# Side-chain changes in a minibinder against a MarR family regulator

The starting design was an 83-residue minibinder that lay across its target, a MarR family transcriptional regulator from a Tissierellia bacterium, using two helices and the loop between them. None of the binders described here was made or assayed; all structures and binding effects are computed predictions.

Target sequence: MKTSYGKVSDQNLRLWIEFSRLNLVITREIFRDFPQFDLSPSQFAVIEALYHKGDLSVGEVTRVILMTSGNLTVVVKNLEKCGLIEIRKGADRRKKILSITPRGREMVEQVFPLHLKRLDHLLNTYTDEEKSSLITLLRQGRKQMEQLPKENNQ

Starting binder sequence: MSKYSIEEILAKLKEYVKEHGGFIGKDEFYEFLNKMGIEDYDEEVVDQFVYQYAPSPKQEVIDYETAAQNVHRVLVLILAKNF

This is the structural model for those sequences.
Amino acid sequence: MKTSYGKVSDQNLRLWIEFSRLNLVITREIFRDFPQFDLSPSQFAVIEALYHKGDLSVGEVTRVILMTSGNLTVVVKNLEKCGLIEIRKGADRRKKILSITPRGREMVEQVFPLHLKRLDHLLNTYTDEEKSSLITLLRQGRKQMEQLPKENNQ
Amino acid sequence: MSKYSIEEILAKLKEYVKEHGGFIGKDEFYEFLNKMGIEDYDEEVVDQFVYQYAPSPKQEVIDYETAAQNVHRVLVLILAKNF
Repeated sequence: MKTSYGKVSDQNLRLWIEFSRLNLVITREIFRDFPQFDLSPSQFAVIEALYHKGDLSVGEVTRVILMTSGNLTVVVKNLEKCGLIEIRKGADRRKKILSITPRGREMVEQVFPLHLKRLDHLLNTYTDEEKSSLITLLRQGRKQMEQLPKENNQ
Repeated sequence: MSKYSIEEILAKLKEYVKEHGGFIGKDEFYEFLNKMGIEDYDEEVVDQFVYQYAPSPKQEVIDYETAAQNVHRVLVLILAKNF
């Protein structure tokens, strides 16, 4: 027998469960090509952000790719060691600025088309109208949720 | 399910990760979940979360903050089995 937490809460839980399941299905598929390039999903996210957006501070990267600052420090160190990015100190001297290298650009150019092909395969199961509606709802929801006070979470 | 509140689980996770040098892999994450009485998880889900956030292909480990985020997702997917 299935548990119920009331009509409103059940709907909220069902929404969260379906979002969580969909995310898992998508991420399993879109990350399949990375091992052949000796690359982790986290490493790819960083070099892809630098490739498309240019030089970024560490703080800017955390906002773009939604990664924890602790994990990002290790990812960035590994990418520098592999020669895919360069790190320099900004004017502030406490701020680190990340730049993609020519080797990093070549890596993104090899991997990104494969990544897109997998993403297209999955997301084209939705119509264009459905994708447009989902983008709108997800963007609005994220912005509204980010504005919620912490004390109202309980 | 677990006999601990989520706040208790996260506090215990912080100590556990610290005891393991600040990072844990999938096996340590399984051990932690089992100690919390969280046993209905799918190991493939845990493996996927560790892989997704691993710093490199040769370091399939995650820090406390990343592990904490993934405890929430593990619990949601366990709940889904009964919902």

The binder's third helix rested against target Leu24, Thr27, Arg28, Phe31 and Pro41. The following loop made backbone hydrogen bonds to target Ser40, Gln43 and Asn71, and the end of the fourth helix covered target Leu13, Trp16 and Ile17. Every change below was made in the binder, and each variant was compared with the current lead, initially the starting design.

## 1. Proline 57 to tyrosine

Changing proline 57 to tyrosine was predicted to compromise affinity. The loop proline had rested on target Asp38, Leu39 and Ser40. Tyrosine reached Pro35 but left Ser40, and binder Pro55 lost its backbone hydrogen bond to target Gln43. Proline's rigidity may have helped hold the loop in place.

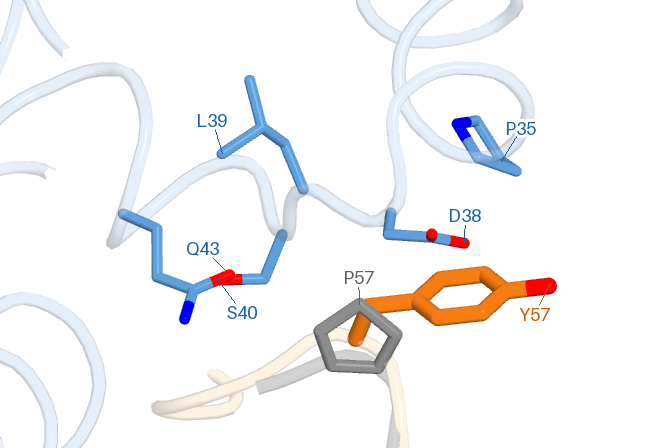
Proline 57 to tyrosine near target Pro35, Asp38, Leu39, Ser40 and Gln43, with the old side chain gray, the new one orange and target residues blue. These views use one predicted model apiece and draw its polar contacts as dashes; a bond that most other predictions lack is treated as absent in the text.

## 2. Alanine 80 to valine

The modelled effect of changing alanine 80 to valine was detrimental. Both residues touched target Ile17 from the fourth helix, but with valine present, binder Val76 lost its own contact with Ile17. The branched side chain probably crowded a closely fitted site.

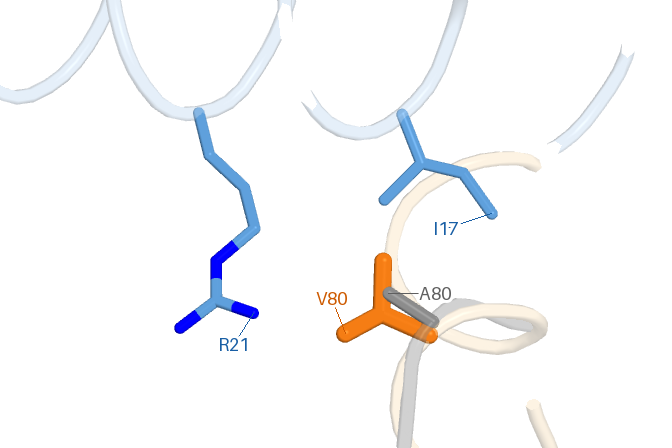
Alanine 80 to valine beside target Ile17 and Arg21.

## 3. Phenylalanine 23 to isoleucine, glutamate 65 to lysine and leucine 79 to phenylalanine

Together, these changes seemed to hurt predicted binding badly. Positions 23 and 79 lost steady contact with target Val74 and Leu13, respectively, and position 65 shifted from target Thr68 to Gly70. Despite new contacts elsewhere, binder Tyr51 and Tyr53 lost hydrogen bonds. No single change could be blamed.

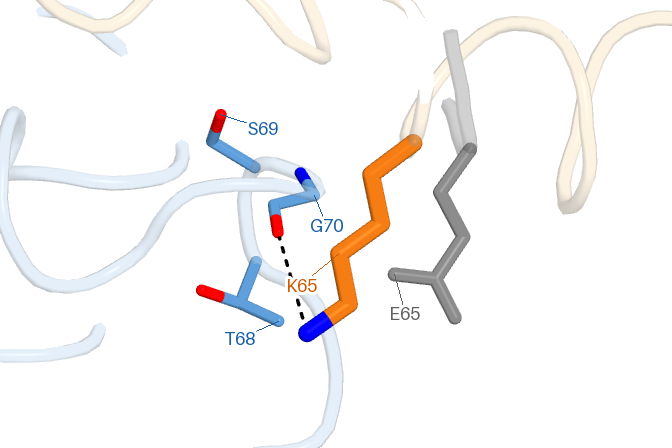
Glutamate 65 to lysine near target Thr68, Ser69 and Gly70.

## 4. Tyrosine 53 to valine

Following the change of tyrosine 53 to valine, computed binding was reduced. Valine, in the third helix, kept the backbone hydrogen bond to target Asn71 and added one to Ser42. The contacts did not explain the decline, although valine's poor suitability for helices may have contributed.

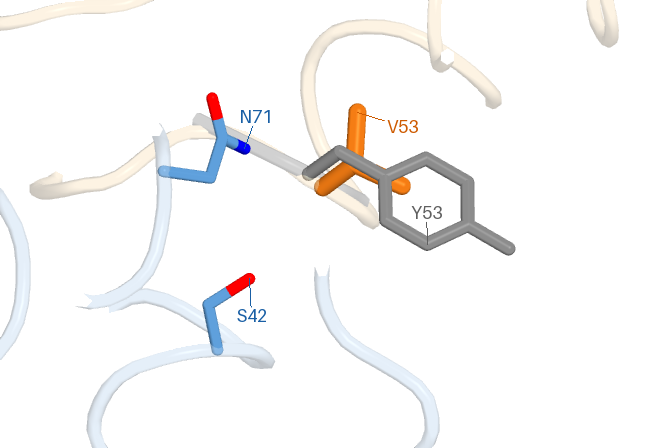
Tyrosine 53 to valine beside target Ser42 and Asn71.

## 5. Threonine 66 to serine, arginine 73 to phenylalanine and valine 76 to phenylalanine

This variant was predicted to perform far worse than the current lead. All three fourth-helix positions gained contacts: Ser66 with target Gly70, Phe73 with target Trp16 and Ser20, and Phe76 with target Leu13 as well as Trp16 and Ile17. However, binder Pro55 lost its bond to target Gln43. The added rings may have displaced the binder, but the changes were not separated.

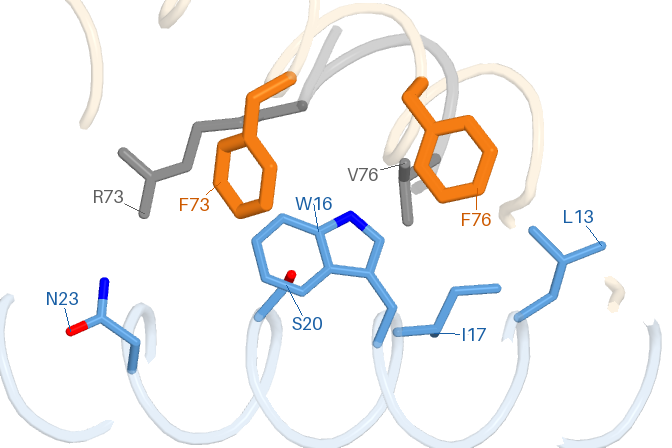
Valine 76 and arginine 73 to phenylalanine near target Leu13, Trp16, Ile17, Ser20 and Asn23.

## 6. Valine 76 to leucine

Changing valine 76 to leucine was predicted to boost affinity. Leucine retained the contacts with target Trp16 and Ile17, and binder Phe83 gained one with target Tyr5. Longer than valine and better suited to a helix, leucine plausibly fitted this hydrophobic patch more snugly. The variant became the current lead.

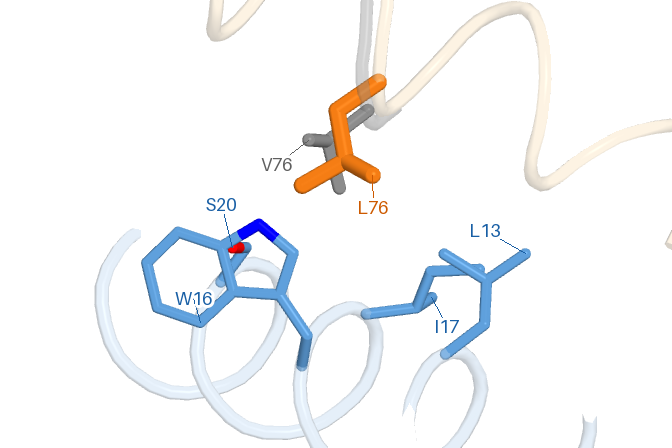
Valine 76 to leucine near target Leu13, Trp16, Ile17 and Ser20.

## 7. Glutamine 48 to leucine, serine 56 to glutamine and alanine 80 to methionine

The combined effect on modelled binding was unfavorable. In the current lead, Gln48 hydrogen-bonded to target Thr27 and the backbone of Leu24; leucine offered only nonpolar contact there. Binder Gln56 lay against target Asn78, and binder Met80 still met target Ile17. Binder Tyr51 also lost its bond to target Phe31. Either the lost bonds or the bulk at position 80 could have been responsible.

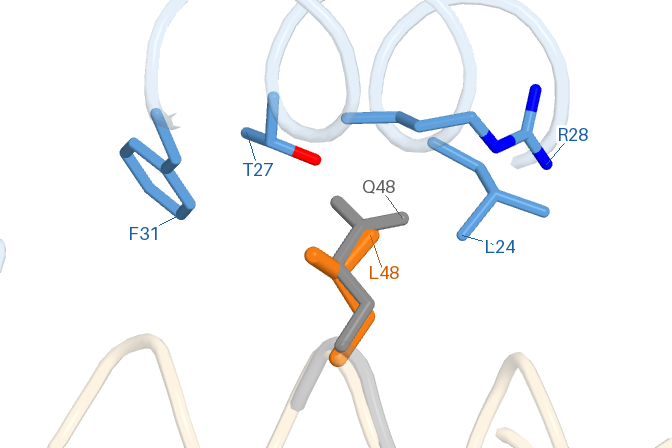
Glutamine 48 to leucine near target Leu24, Thr27, Arg28 and Phe31.

## 8. Phenylalanine 23 to tyrosine, tyrosine 53 to arginine and aspartate 63 to lysine

These changes appeared to damage predicted binding severely, leaving no reliable placement of the binder. Previously, binder Phe23 had touched target Val74, binder Tyr53 had bonded to target Asn71, and binder Asp63 to both Thr68 and Asn71. Reversing the charge at position 63 may have disrupted this network, though that change was not isolated.

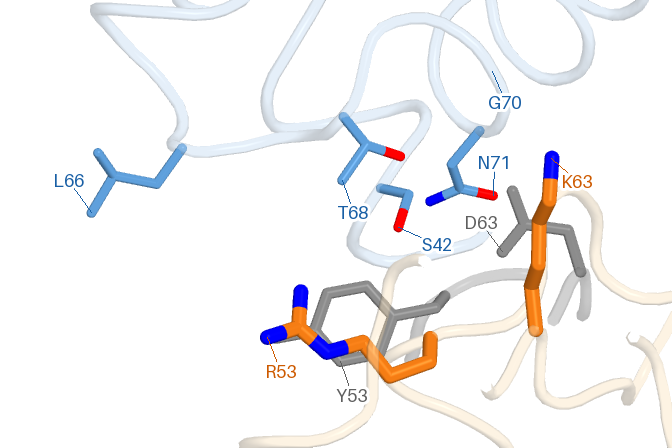
Tyrosine 53 to arginine and aspartate 63 to lysine near target Ser42, Thr68, Gly70 and Asn71.

## 9. Threonine 66 to leucine

After threonine 66 was changed to leucine, predicted binding fell sharply, and the complex could not be modelled with confidence. Threonine had formed a hydrogen bond to target Thr68 that leucine's side chain cannot make. That bond may have mattered in this particular lead.

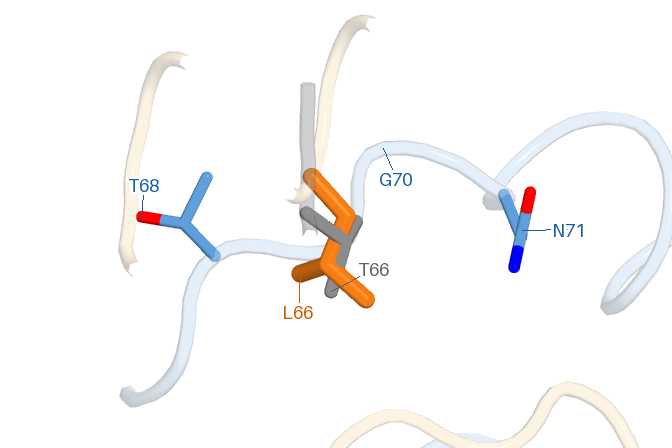
Threonine 66 to leucine near target Thr68, Gly70 and Asn71.

## 10. Alanine 54 to glutamate, glutamate 65 to aspartate and leucine 77 to histidine

Against the target, this variant was expected to fare much worse than the current lead, and its position was uncertain. Binder Ala54 had made a backbone bond to target Ser40, binder Glu65 had touched target Thr68, and binder Leu77 had only grazed target Arg21. A charge in the closely held loop may have been costly, but the cause remained unresolved.

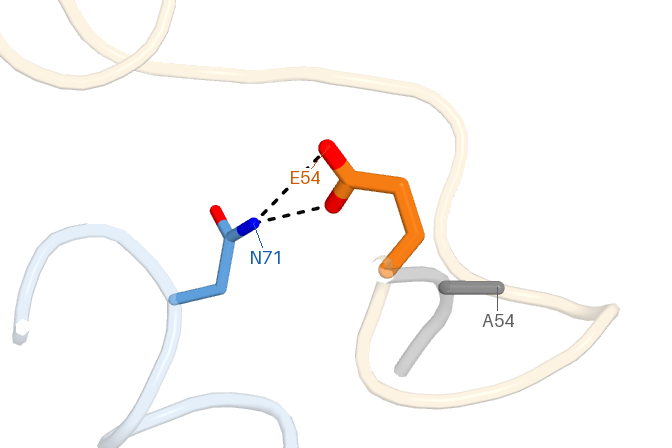
Alanine 54 to glutamate near target Asn71.

## 11. Alanine 80 to isoleucine

Changing alanine 80 to isoleucine greatly compromised predicted affinity. Isoleucine kept the contact with target Ile17 and also reached Arg21. Taken with the valine and methionine variants, this suggested that the site had little room for anything larger than alanine.

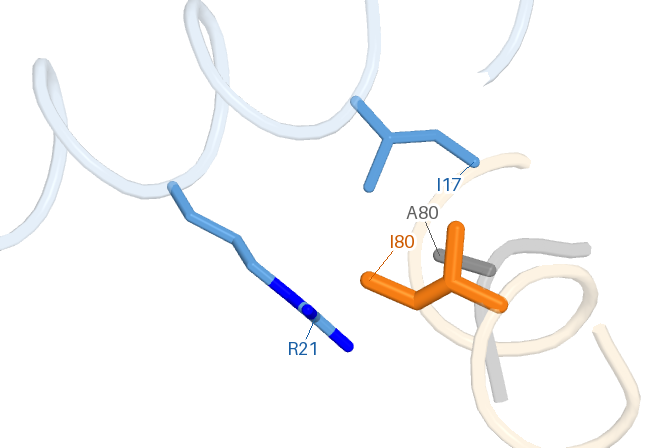
Alanine 80 to isoleucine beside target Ile17 and Arg21.

## 12. Arginine 73 to glutamine

The computed effect of changing arginine 73 to glutamine was neutral. Arginine had only brushed target Ser20, and glutamine was similarly distant from Ser20 and Leu24, while binder Glu65 lost contact with target Thr68. The positive charge appeared dispensable, and the current lead was retained.

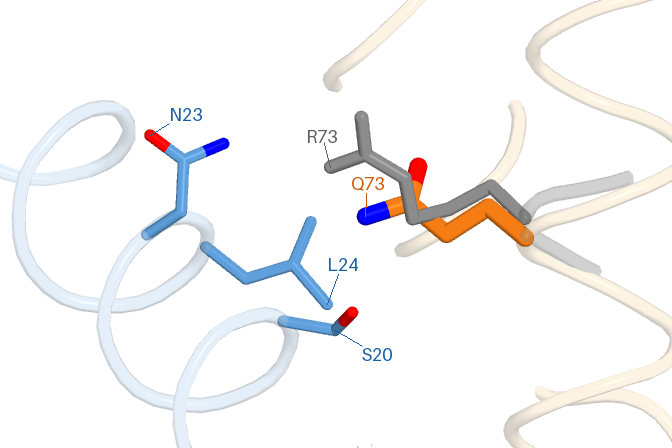
Arginine 73 to glutamine near target Ser20, Asn23 and Leu24.

## 13. Arginine 73 to glutamate

Changing arginine 73 to glutamate seemed to harm predicted binding greatly, and no dependable binding arrangement emerged. Arginine's faint contact with target Ser20 could hardly explain this. Since glutamine, of similar size, was tolerated, the negative charge was the likelier cause.

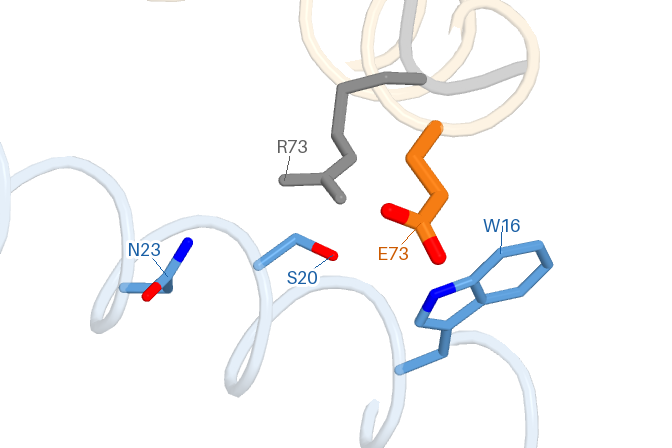
Arginine 73 to glutamate near target Trp16, Ser20 and Asn23.

## 14. Tyrosine 51 to phenylalanine

With tyrosine 51 changed to phenylalanine, modelled binding was essentially unaltered. The hydrogen bond to the backbone of target Phe31 disappeared, but the ring lay against Phe31, Pro35 and Pro41. Nonpolar contact apparently compensated for the missing hydroxyl. The change was not kept.

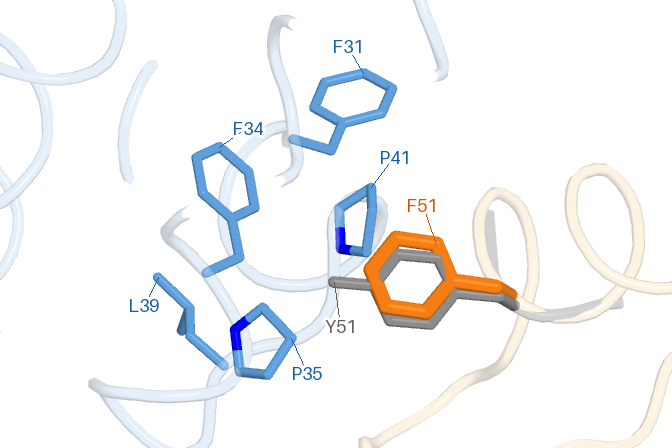
Tyrosine 51 to phenylalanine among target Phe31, Phe34, Pro35, Leu39 and Pro41.

## 15. Arginine 73 to leucine

The variant changing arginine 73 to leucine was predicted to outperform the current lead. Where arginine had scarcely reached target Ser20, leucine settled against target Leu24. The position seemed to favor a medium-sized hydrophobic residue, since glutamine had brought no gain and phenylalanine, in combination, had faced Trp16 instead. This variant became the current lead.

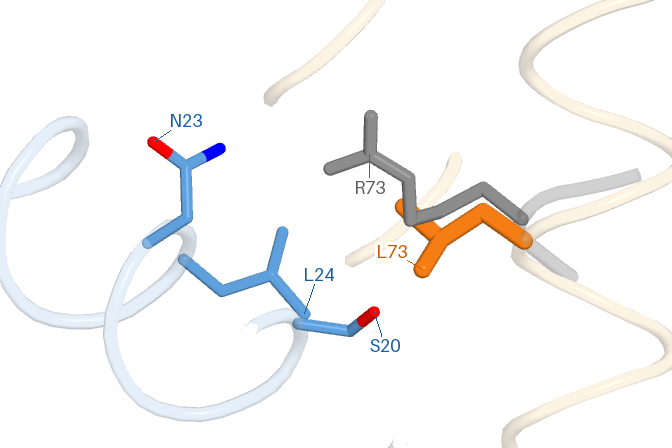
Arginine 73 to leucine near target Ser20, Asn23 and Leu24.

## 16. Glutamine 48 to histidine

Changing glutamine 48 to histidine was predicted to spare affinity. Histidine kept the hydrogen bond to target Thr27 and the contact with Arg28, exchanging the bond to Leu24's backbone for contact with Phe31. The trade appeared even, and glutamine was retained.

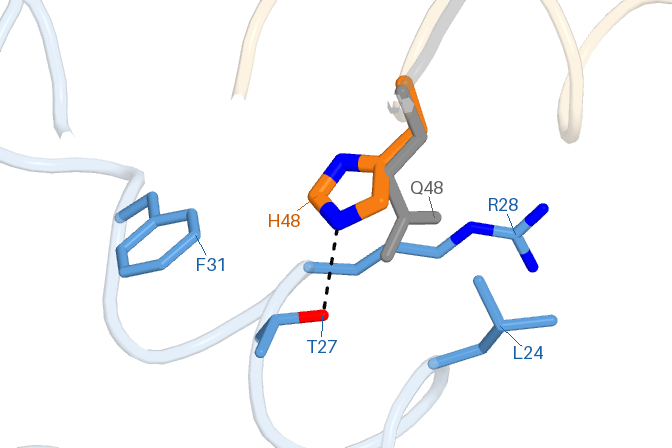
Glutamine 48 to histidine near target Leu24, Thr27, Arg28 and Phe31.

## 17. Tyrosine 51 to tryptophan, threonine 66 to leucine and asparagine 70 to leucine

The joint effect on predicted binding was favorable, and all three changes were kept. Binder Trp51 gave up the bond to target Phe31 but covered Pro35, Ser40 and Pro41; aromatic rings often stack well on prolines. Binder Leu66 met target Thr68 and Asn71, while position 70 still made no steady contact. Elsewhere, binder Val45 reached target Leu24, and binder Pro55 bonded to target Asn78.

Leucine 66 had fared very poorly alone, in an earlier lead. In the lead used here, Thr66 had no steady bond to lose, which may explain the difference, as may the accompanying changes. None could be credited individually.

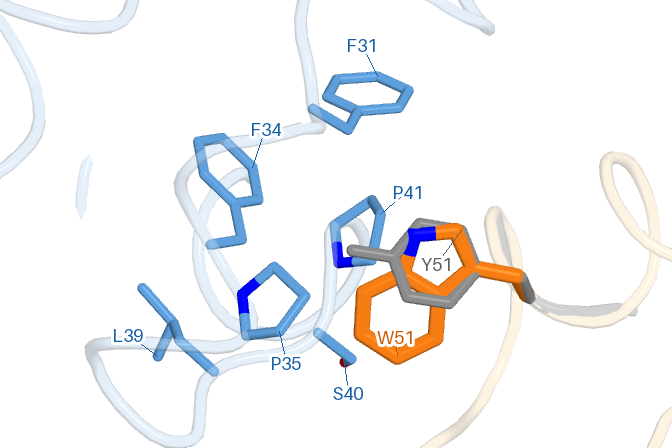
Tyrosine 51 to tryptophan among target Phe31, Phe34, Pro35, Leu39, Ser40 and Pro41.

## What the target favored

The best design was this last variant, carrying Trp51, Leu66, Leu70, Leu73 and Leu76. It was predicted to bind far better than the starting design, with a confidently modelled interface.

Final binder sequence: MSKYSIEEILAKLKEYVKEHGGFIGKDEFYEFLNKMGIEDYDEEVVDQFVWQYAPSPKQEVIDYELAAQLVHLVLLLILAKNF

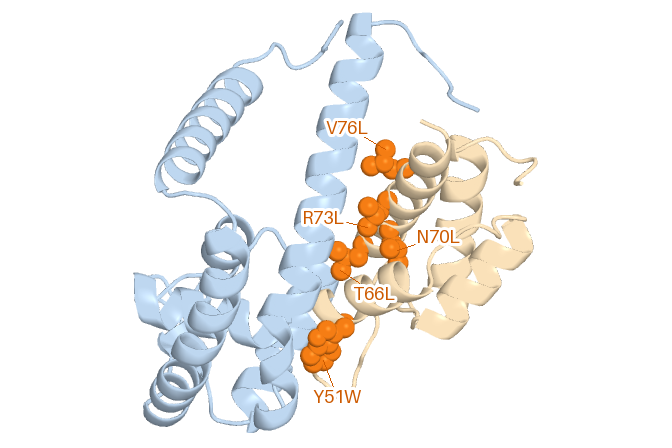
The final complex, with the target pale blue, the binder pale orange and side chains that differ from the start as orange spheres.

The predictions favored hydrophobic side chains of suitable size along the binder's fourth helix: leucine at 73 against target Leu24, leucine at 76 against target Trp16 and Ile17, and a small alanine at 80. Binder Leu79 and Phe83 completed this patch around target Leu13, and binder Phe23 covered target Val74. In the third helix, position 51 accepted aromatic rings beside target Pro35 and Pro41, and position 48 accepted glutamine or histidine, both able to bond to target Thr27.

The predictions also favored preserving binder residues 52 to 63, including Tyr53, Pro57 and Asp63, a stretch that hydrogen-bonded to target Ser40, Ser42, Gln43, Thr68, Asn71 and Asn78. They argued against bulk at 80, negative charge at 73, valine at 53 and tyrosine at 57, and supported leucine at 66 only in the final combination.